Editing a minibinder against the fimbrial adapter PapK

The starting design was a 66-residue minibinder that laid two helices against the fimbrial adapter PapK from Serratia. All structures and binding outcomes here were computed, and none was tested by experiment.

Target sequence: MNRYLGIGIALLSAIGAMGNAMAAKPIELKFSGTLLEKQCIHDSSTDAQTVELPLLSVKYFQHYGRGPTTRFALRFKDCSTATLNKQVQMVFHSPQVVSVDGVTMLPTAGGTGVVLGLNNADGQPIVPETPFRAGVISQTGLGSSNALFFEVYPLVIDRNDVEPGEYSATVTFEMSYL

Starting binder: SDETAEEIRENVERYLEENEDQPEAYEAEGLSGEEAEINEEIKREVAQYVAMQREKIEELEEEEAQ

Predicted complex (target, then binder):
Amino acid sequence: MNRYLGIGIALLSAIGAMGNAMAAKPIELKFSGTLLEKQCIHDSSTDAQTVELPLLSVKYFQHYGRGPTTRFALRFKDCSTATLNKQVQMVFHSPQVVSVDGVTMLPTAGGTGVVLGLNNADGQPIVPETPFRAGVISQTGLGSSNALFFEVYPLVIDRNDVEPGEYSATVTFEMSYL
Amino acid sequence: SDETAEEIRENVERYLEENEDQPEAYEAEGLSGEEAEINEEIKREVAQYVAMQREKIEELEEEEAQ
């Protein structure tokens, strides 16, 4: 069985705006990945890929309870010819999780009260530590690129307990080819 | 960041669509003065974010045209 195991680190970083009177800076969600055995190369400008979320005020979260969904990609270049047409199985790792109405979400650093929902490309929740199928390698060889798509959104469990500030979460990922 | 101009454009469209599906945020009918003020602040926030993202898209597309 030819199994390639890659461990990646993703950083989810976002800054919540302070009230309506304070302009807030862009909020970033950071993802990163490290492949233990290269059959594909994670195509990121840094060791940790960052996913930015829309800048939202405390009033926005108090009024709606969540922010909009952000679609993002993990890109992989120069996949070996051995991976052509293989199904990518992925596992995300998070040091902590929280359950919100039966959905597993990511707690964030920063004390804002924000948690993150993380979905696959079809909008289905991803449960950390549980393997799922993330896509198919369709291009291989030098100069090739493959993209796997995901969704993330911020949510507050208690609209009355939202604090301004930066929020972030870190996940890692592993890939195998079936 | 690793975002492409197309990805940013798609996320801006989704952001606008999700905000339009919340009519209290864009419709002031039946709202109190305080609720109407909050809705207007949120509309300005949305508009400001969209303007910032469109500028970022333009910069990326100029780089890609090289």

In the binder's first helix, Glu7 formed a salt bridge with target Arg75, Tyr15 rested on target Leu56 and Pro68, and Asn11 and Glu18 hydrogen-bonded to the target's backbone. In the second, Ile42 lay against target Tyr60, His63 and Tyr64, while Glu41 and Lys56 paired with target Lys59 and Glu52, respectively. Each step edited the best binder so far, called the baseline.

1. The first step put isoleucine in place of Glu3, a loop residue with no steady target contact, and phenylalanine in place of Gln22, which rested on target Tyr64. With both in the sequence, predicted affinity was about unchanged, and neither was kept. Ile3 only grazed target Arg75, and Phe22 met the same tyrosine, apparently adding little.

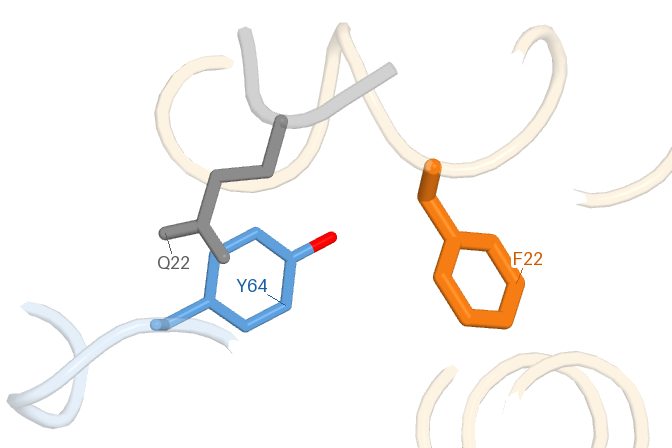
Phenylalanine in place of Gln22 beside target Tyr64, with the old side chain gray, the new one orange and target residues blue. Each close-up shows one of several predicted models, with close polar atoms joined by dashes; the text counts only contacts that most of the models share.

2. Next came phenylalanine in place of Tyr15, which touched target Leu56 and Pro68. For this binder, the edit helped predicted binding and entered the baseline. Phe15 kept both contacts and added target Tyr60, suggesting that this largely nonpolar patch preferred a ring without a hydroxyl.

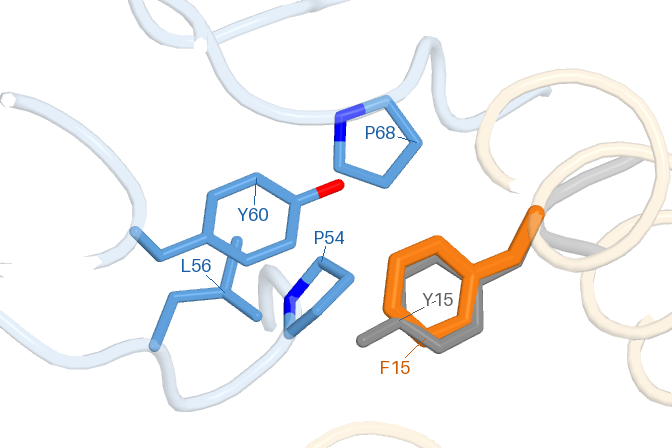
Phenylalanine in place of Tyr15, with target Pro54, Leu56, Tyr60 and Pro68.

3. Proline went in place of Tyr49, which lay against target Pro54 from the second helix. The model indicated that binding would probably be severely compromised, so the baseline stood. No reliable pose emerged. Proline lacks a backbone amide hydrogen and may have disrupted the helix.

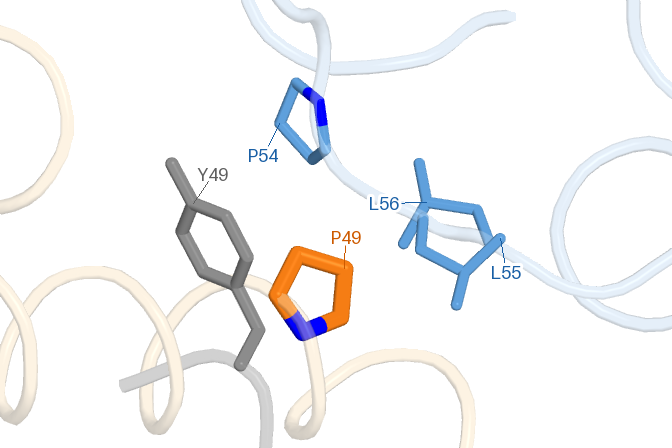
Proline in place of Tyr49, with target Pro54, Leu55 and Leu56.

4. Histidine was tried in place of Asn19, a first-helix residue hydrogen-bonded to target Tyr60. Of the baseline and the variant, neither was predicted to be the better binder, and asparagine stayed. His19 bonded to target Tyr64 instead, while binder Phe15 lost touch with target Leu56. One hydrogen bond seemingly stood in for another.

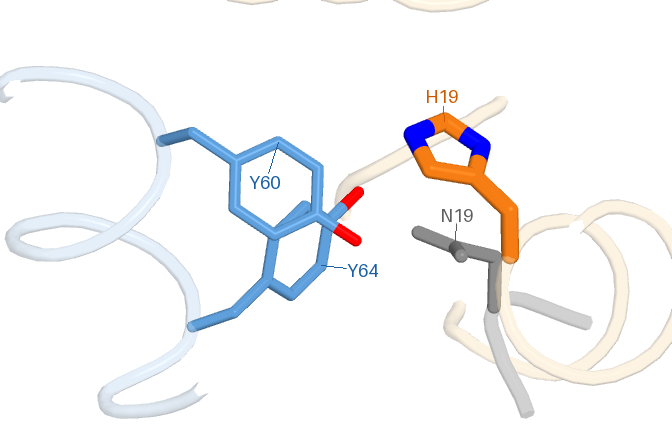
Histidine in place of Asn19, with target Tyr60 and Tyr64.

5. This step put serine in place of Pro23, a first-helix residue without a steady target contact. The binder was now predicted to bind far more readily and became the baseline. Ser23 only brushed target Tyr64, but binder Ile38 gained contact with target His63, and binder Asn39 bonded to target His63 and Tyr64. Removing proline may have let the helices settle better.

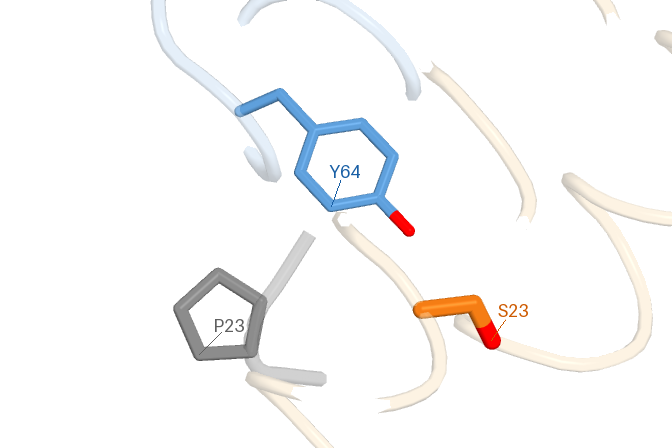
Serine in place of Pro23, with target Tyr64.

6. Glutamate went in place of Asp2, which hydrogen-bonded to Ser44 and Ser45 in a target loop. Once the edit was made, the modelled interaction was preserved, and the baseline stood. Glu2 made the same bonds, so the site appeared to accept either length of acidic side chain.

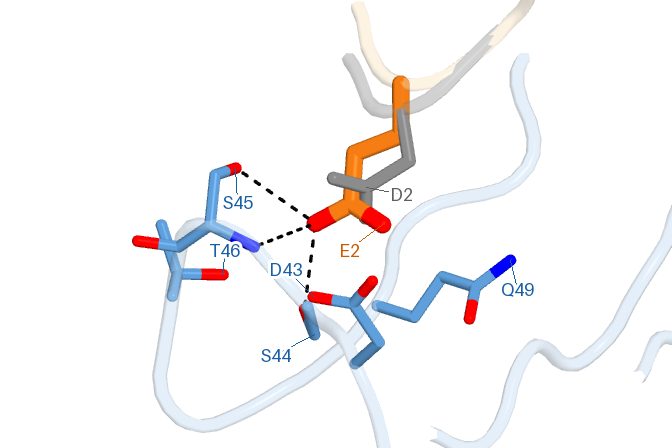
Glutamate in place of Asp2, with target Ser44, Ser45 and Gln49.

7. The second helix received leucine in place of Glu35, which grazed target His63, and threonine in place of Ile38, which leaned on it. With both present, computed affinity stayed about level, and neither was carried forward. Leu35 remained marginal, while Thr38 touched target Lys59 and His63, suggesting a tolerant edge of the interface.

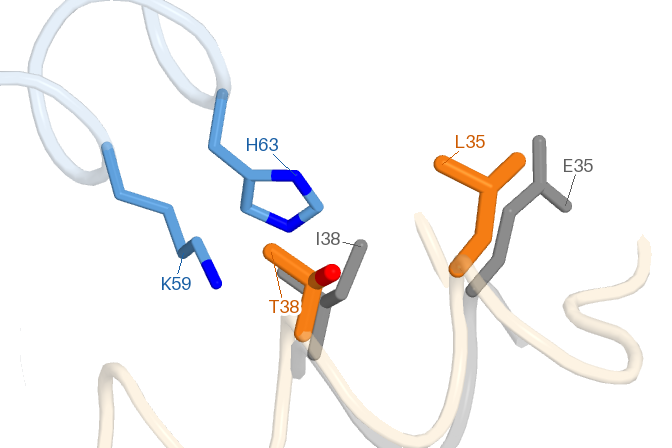
Threonine in place of Ile38 and leucine in place of Glu35, with target Lys59 and His63.

8. Glutamine was tried in place of Glu41, the salt-bridge partner of target Lys59. The edit was binding-neutral in the prediction and was not kept. Gln41 hydrogen-bonded to the same lysine, which apparently made up for the lost charge pair.

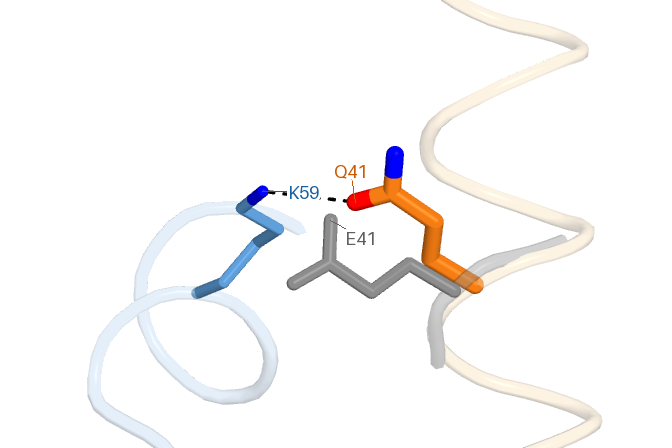
Glutamine in place of Glu41, with target Lys59.

9. Arginine then went in place of Glu41, again opposite target Lys59. By the prediction, binding would probably be badly compromised, so glutamate remained. The variant could not be placed with confidence. Since neutral glutamine had been tolerated, a long, positive side chain facing lysine was the likely problem.

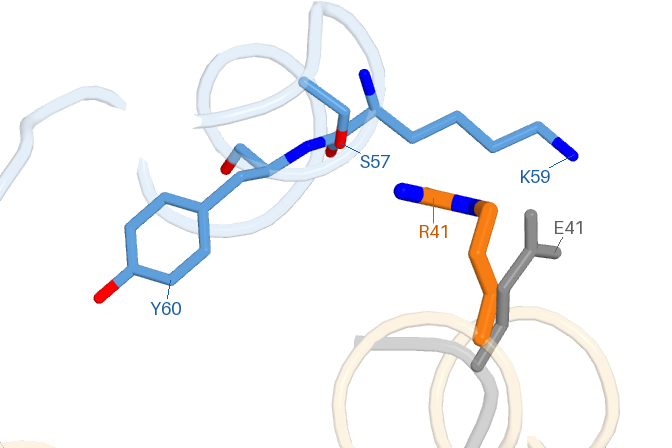
Arginine in place of Glu41, with target Ser57, Lys59 and Tyr60.

10. Next came histidine in place of Glu45, a second-helix residue bonded to both the side chain and backbone of target Ser57. Of the two designs, the baseline was the better predicted binder and was retained. His45 scarcely reached the serine, probably because its ring could not reproduce the carboxylate's hydrogen bonds.

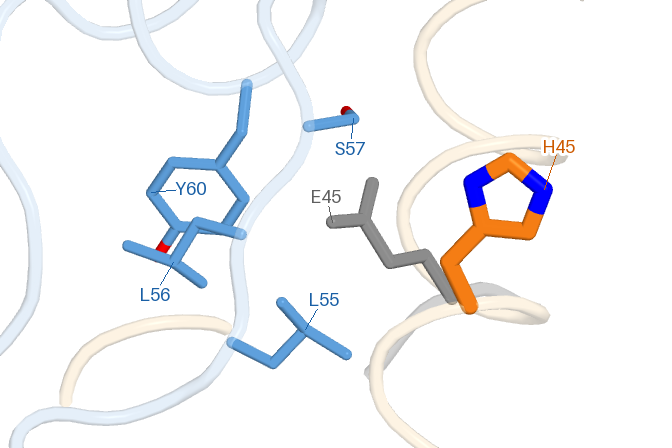
Histidine in place of Glu45, with target Leu56, Ser57 and Tyr60.

11. Glutamate went in place of Tyr49, which still lay against target Pro54. The binder was now expected to bind more readily, and the edit joined the baseline. Glu49 kept that contact and hydrogen-bonded to the backbone of target Leu55, while binder Phe15 also reached target Pro54. Unlike proline, glutamate suits a helix, and its new bond plausibly explained the gain.

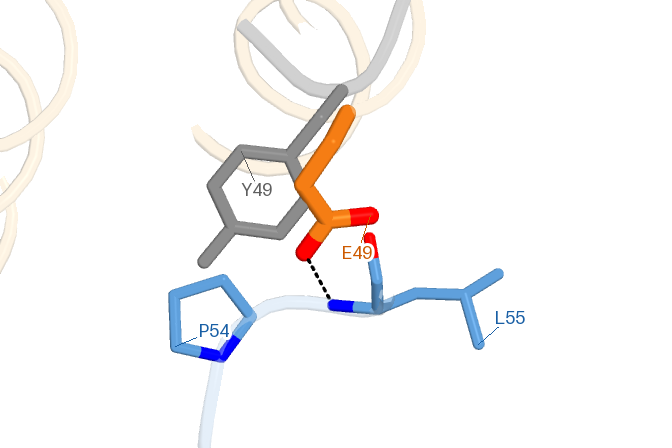
Glutamate in place of Tyr49, with target Pro54 and Leu55.

12. This step put tyrosine in place of both Glu18 and Asn39. The former touched target Pro68 and bonded to the backbone of target Thr69; the latter bonded to target His63 and Tyr64. Once both edits were made, the modelled interaction was greatly undermined, and the baseline stood. No dependable pose remained. Bulky rings may have displaced polar contacts, but neither edit could be blamed alone.

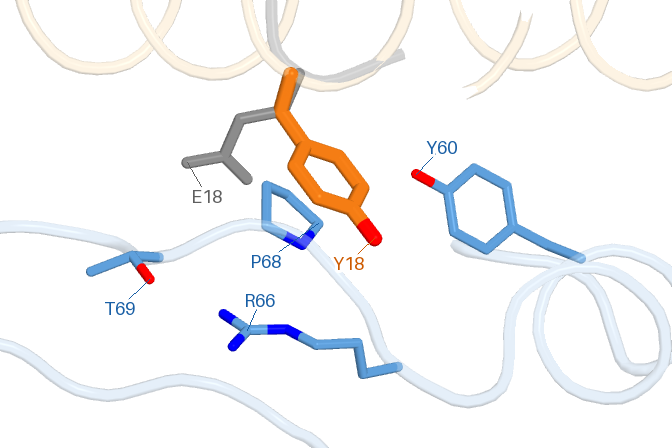
Tyrosine in place of Glu18, with target Tyr60, Arg66, Pro68 and Thr69.

13. Arginine was tried in place of Gln22, which by then bonded to target Tyr60 and rested on target Tyr64. With it in the sequence, predicted affinity was lower, so glutamine stayed. Arg22 kept those contacts and added bonds to the backbone of target Arg66 and Gly67. However, its charge sat near that arginine's, and binder Arg14 came close to target Arg71, so repulsion may have outweighed the extra bonds.

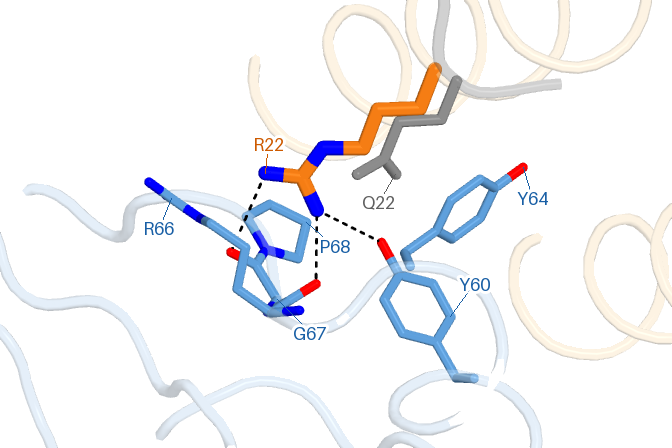
Arginine in place of Gln22, with target Tyr60, Tyr64, Arg66 and Gly67.

14. Asparagine went in place of Asp2, which bonded to target Ser44 and Ser45, and alanine in place of Glu7, the partner of target Arg75. Together the edits hindered predicted binding and were dropped. Asn2 kept only a bond to target Ser45, and Ala7 made no steady contact. Either loss, or both, could have been responsible.

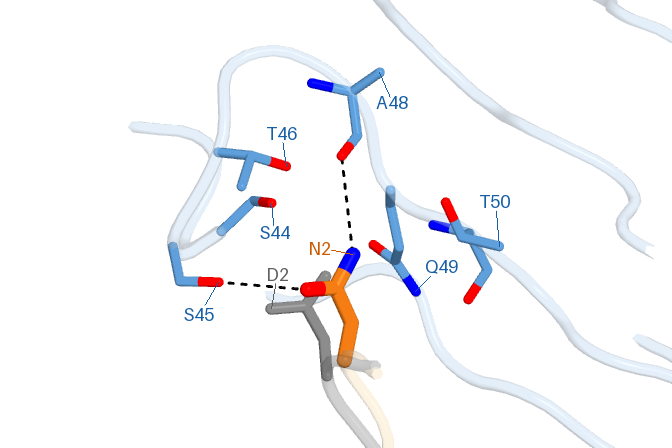
Asparagine in place of Asp2, with target Ser44, Ser45 and Gln49.

15. Next came alanine in place of Tyr26, which lay on target His63 and Tyr64 from the first helix, and glutamate in place of Asn39, which hydrogen-bonded to them. The model indicated that binding would probably be improved, and both entered the baseline. Ala26 only skimmed target Tyr64, while Glu39 both bonded to and pressed against the two rings. Binder Glu18, Asn19 and Gln22 also gained hydrogen bonds. Alanine may have made room for the longer glutamate, though neither edit was tested alone.

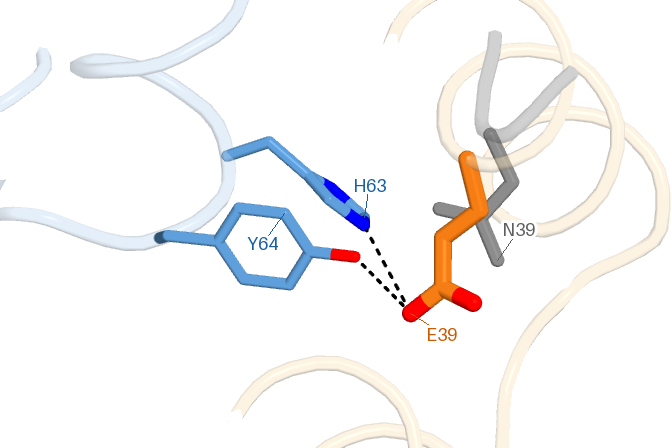
Glutamate in place of Asn39, with target His63 and Tyr64.

16. Aspartate went in place of Asn19, which hydrogen-bonded to target Tyr60. Between baseline and variant, the better predicted binder was the baseline, which was kept. Asp19 hardly touched target Tyr60 or Tyr64, and binder Gln22 lost its bond to the backbone of target Arg66. Asparagine and histidine can both donate hydrogen bonds, so aspartate's inability to do so, or its charge, may have mattered.

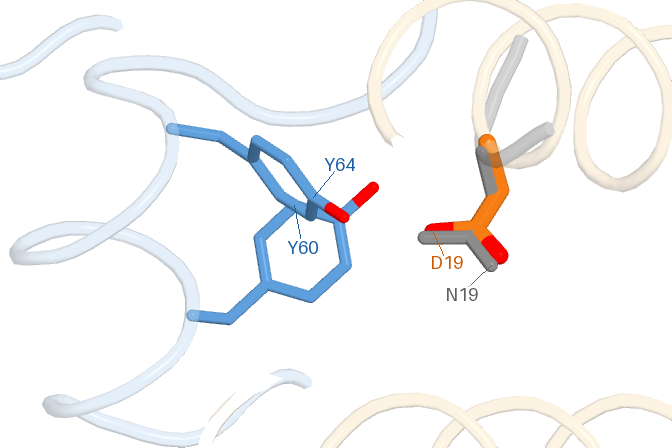
Aspartate in place of Asn19, with target Tyr60 and Tyr64.

The best design came from step 15 and carried Phe15, Ser23, Ala26, Glu39 and Glu49. Its interface was modelled with confidence, and it was predicted to bind far better than the starting design.

Final binder: SDETAEEIRENVERFLEENEDQSEAAEAEGLSGEEAEIEEEIKREVAQEVAMQREKIEELEEEEAQ

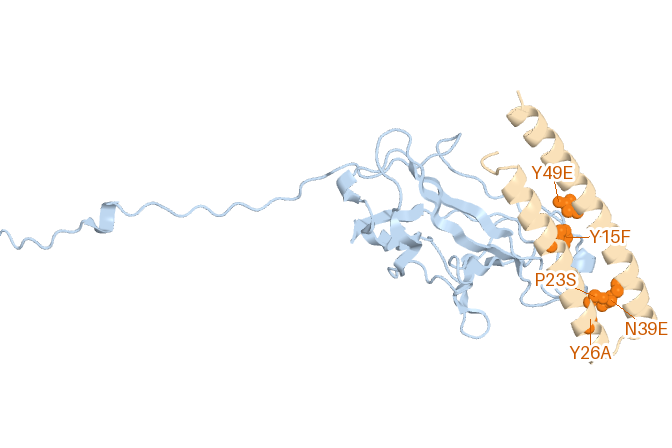
The final complex, with the target pale blue, the binder pale orange and side chains that differ from the start as orange spheres.

Against this target, the predictions favored a nonpolar center, with binder Phe15 on target Pro54, Leu56, Tyr60 and Pro68, and binder Ile42 on target Tyr60, His63 and Tyr64. Around it they favored glutamates at binder positions 45, for target Ser57, and 49, for the backbone of target Leu55. Binder Glu39, accompanied by Ala26, suited target His63 and Tyr64.

Elsewhere on the binder, they favored keeping acidic residues at positions 2, 7 and 18, a hydrogen-bond donor at 19, and glutamate or glutamine at 41. They disfavored proline at helical positions 23 and 49, arginine facing target Lys59 or Arg66, histidine at 45, aspartate at 19, and tyrosines at 18 and 39 together.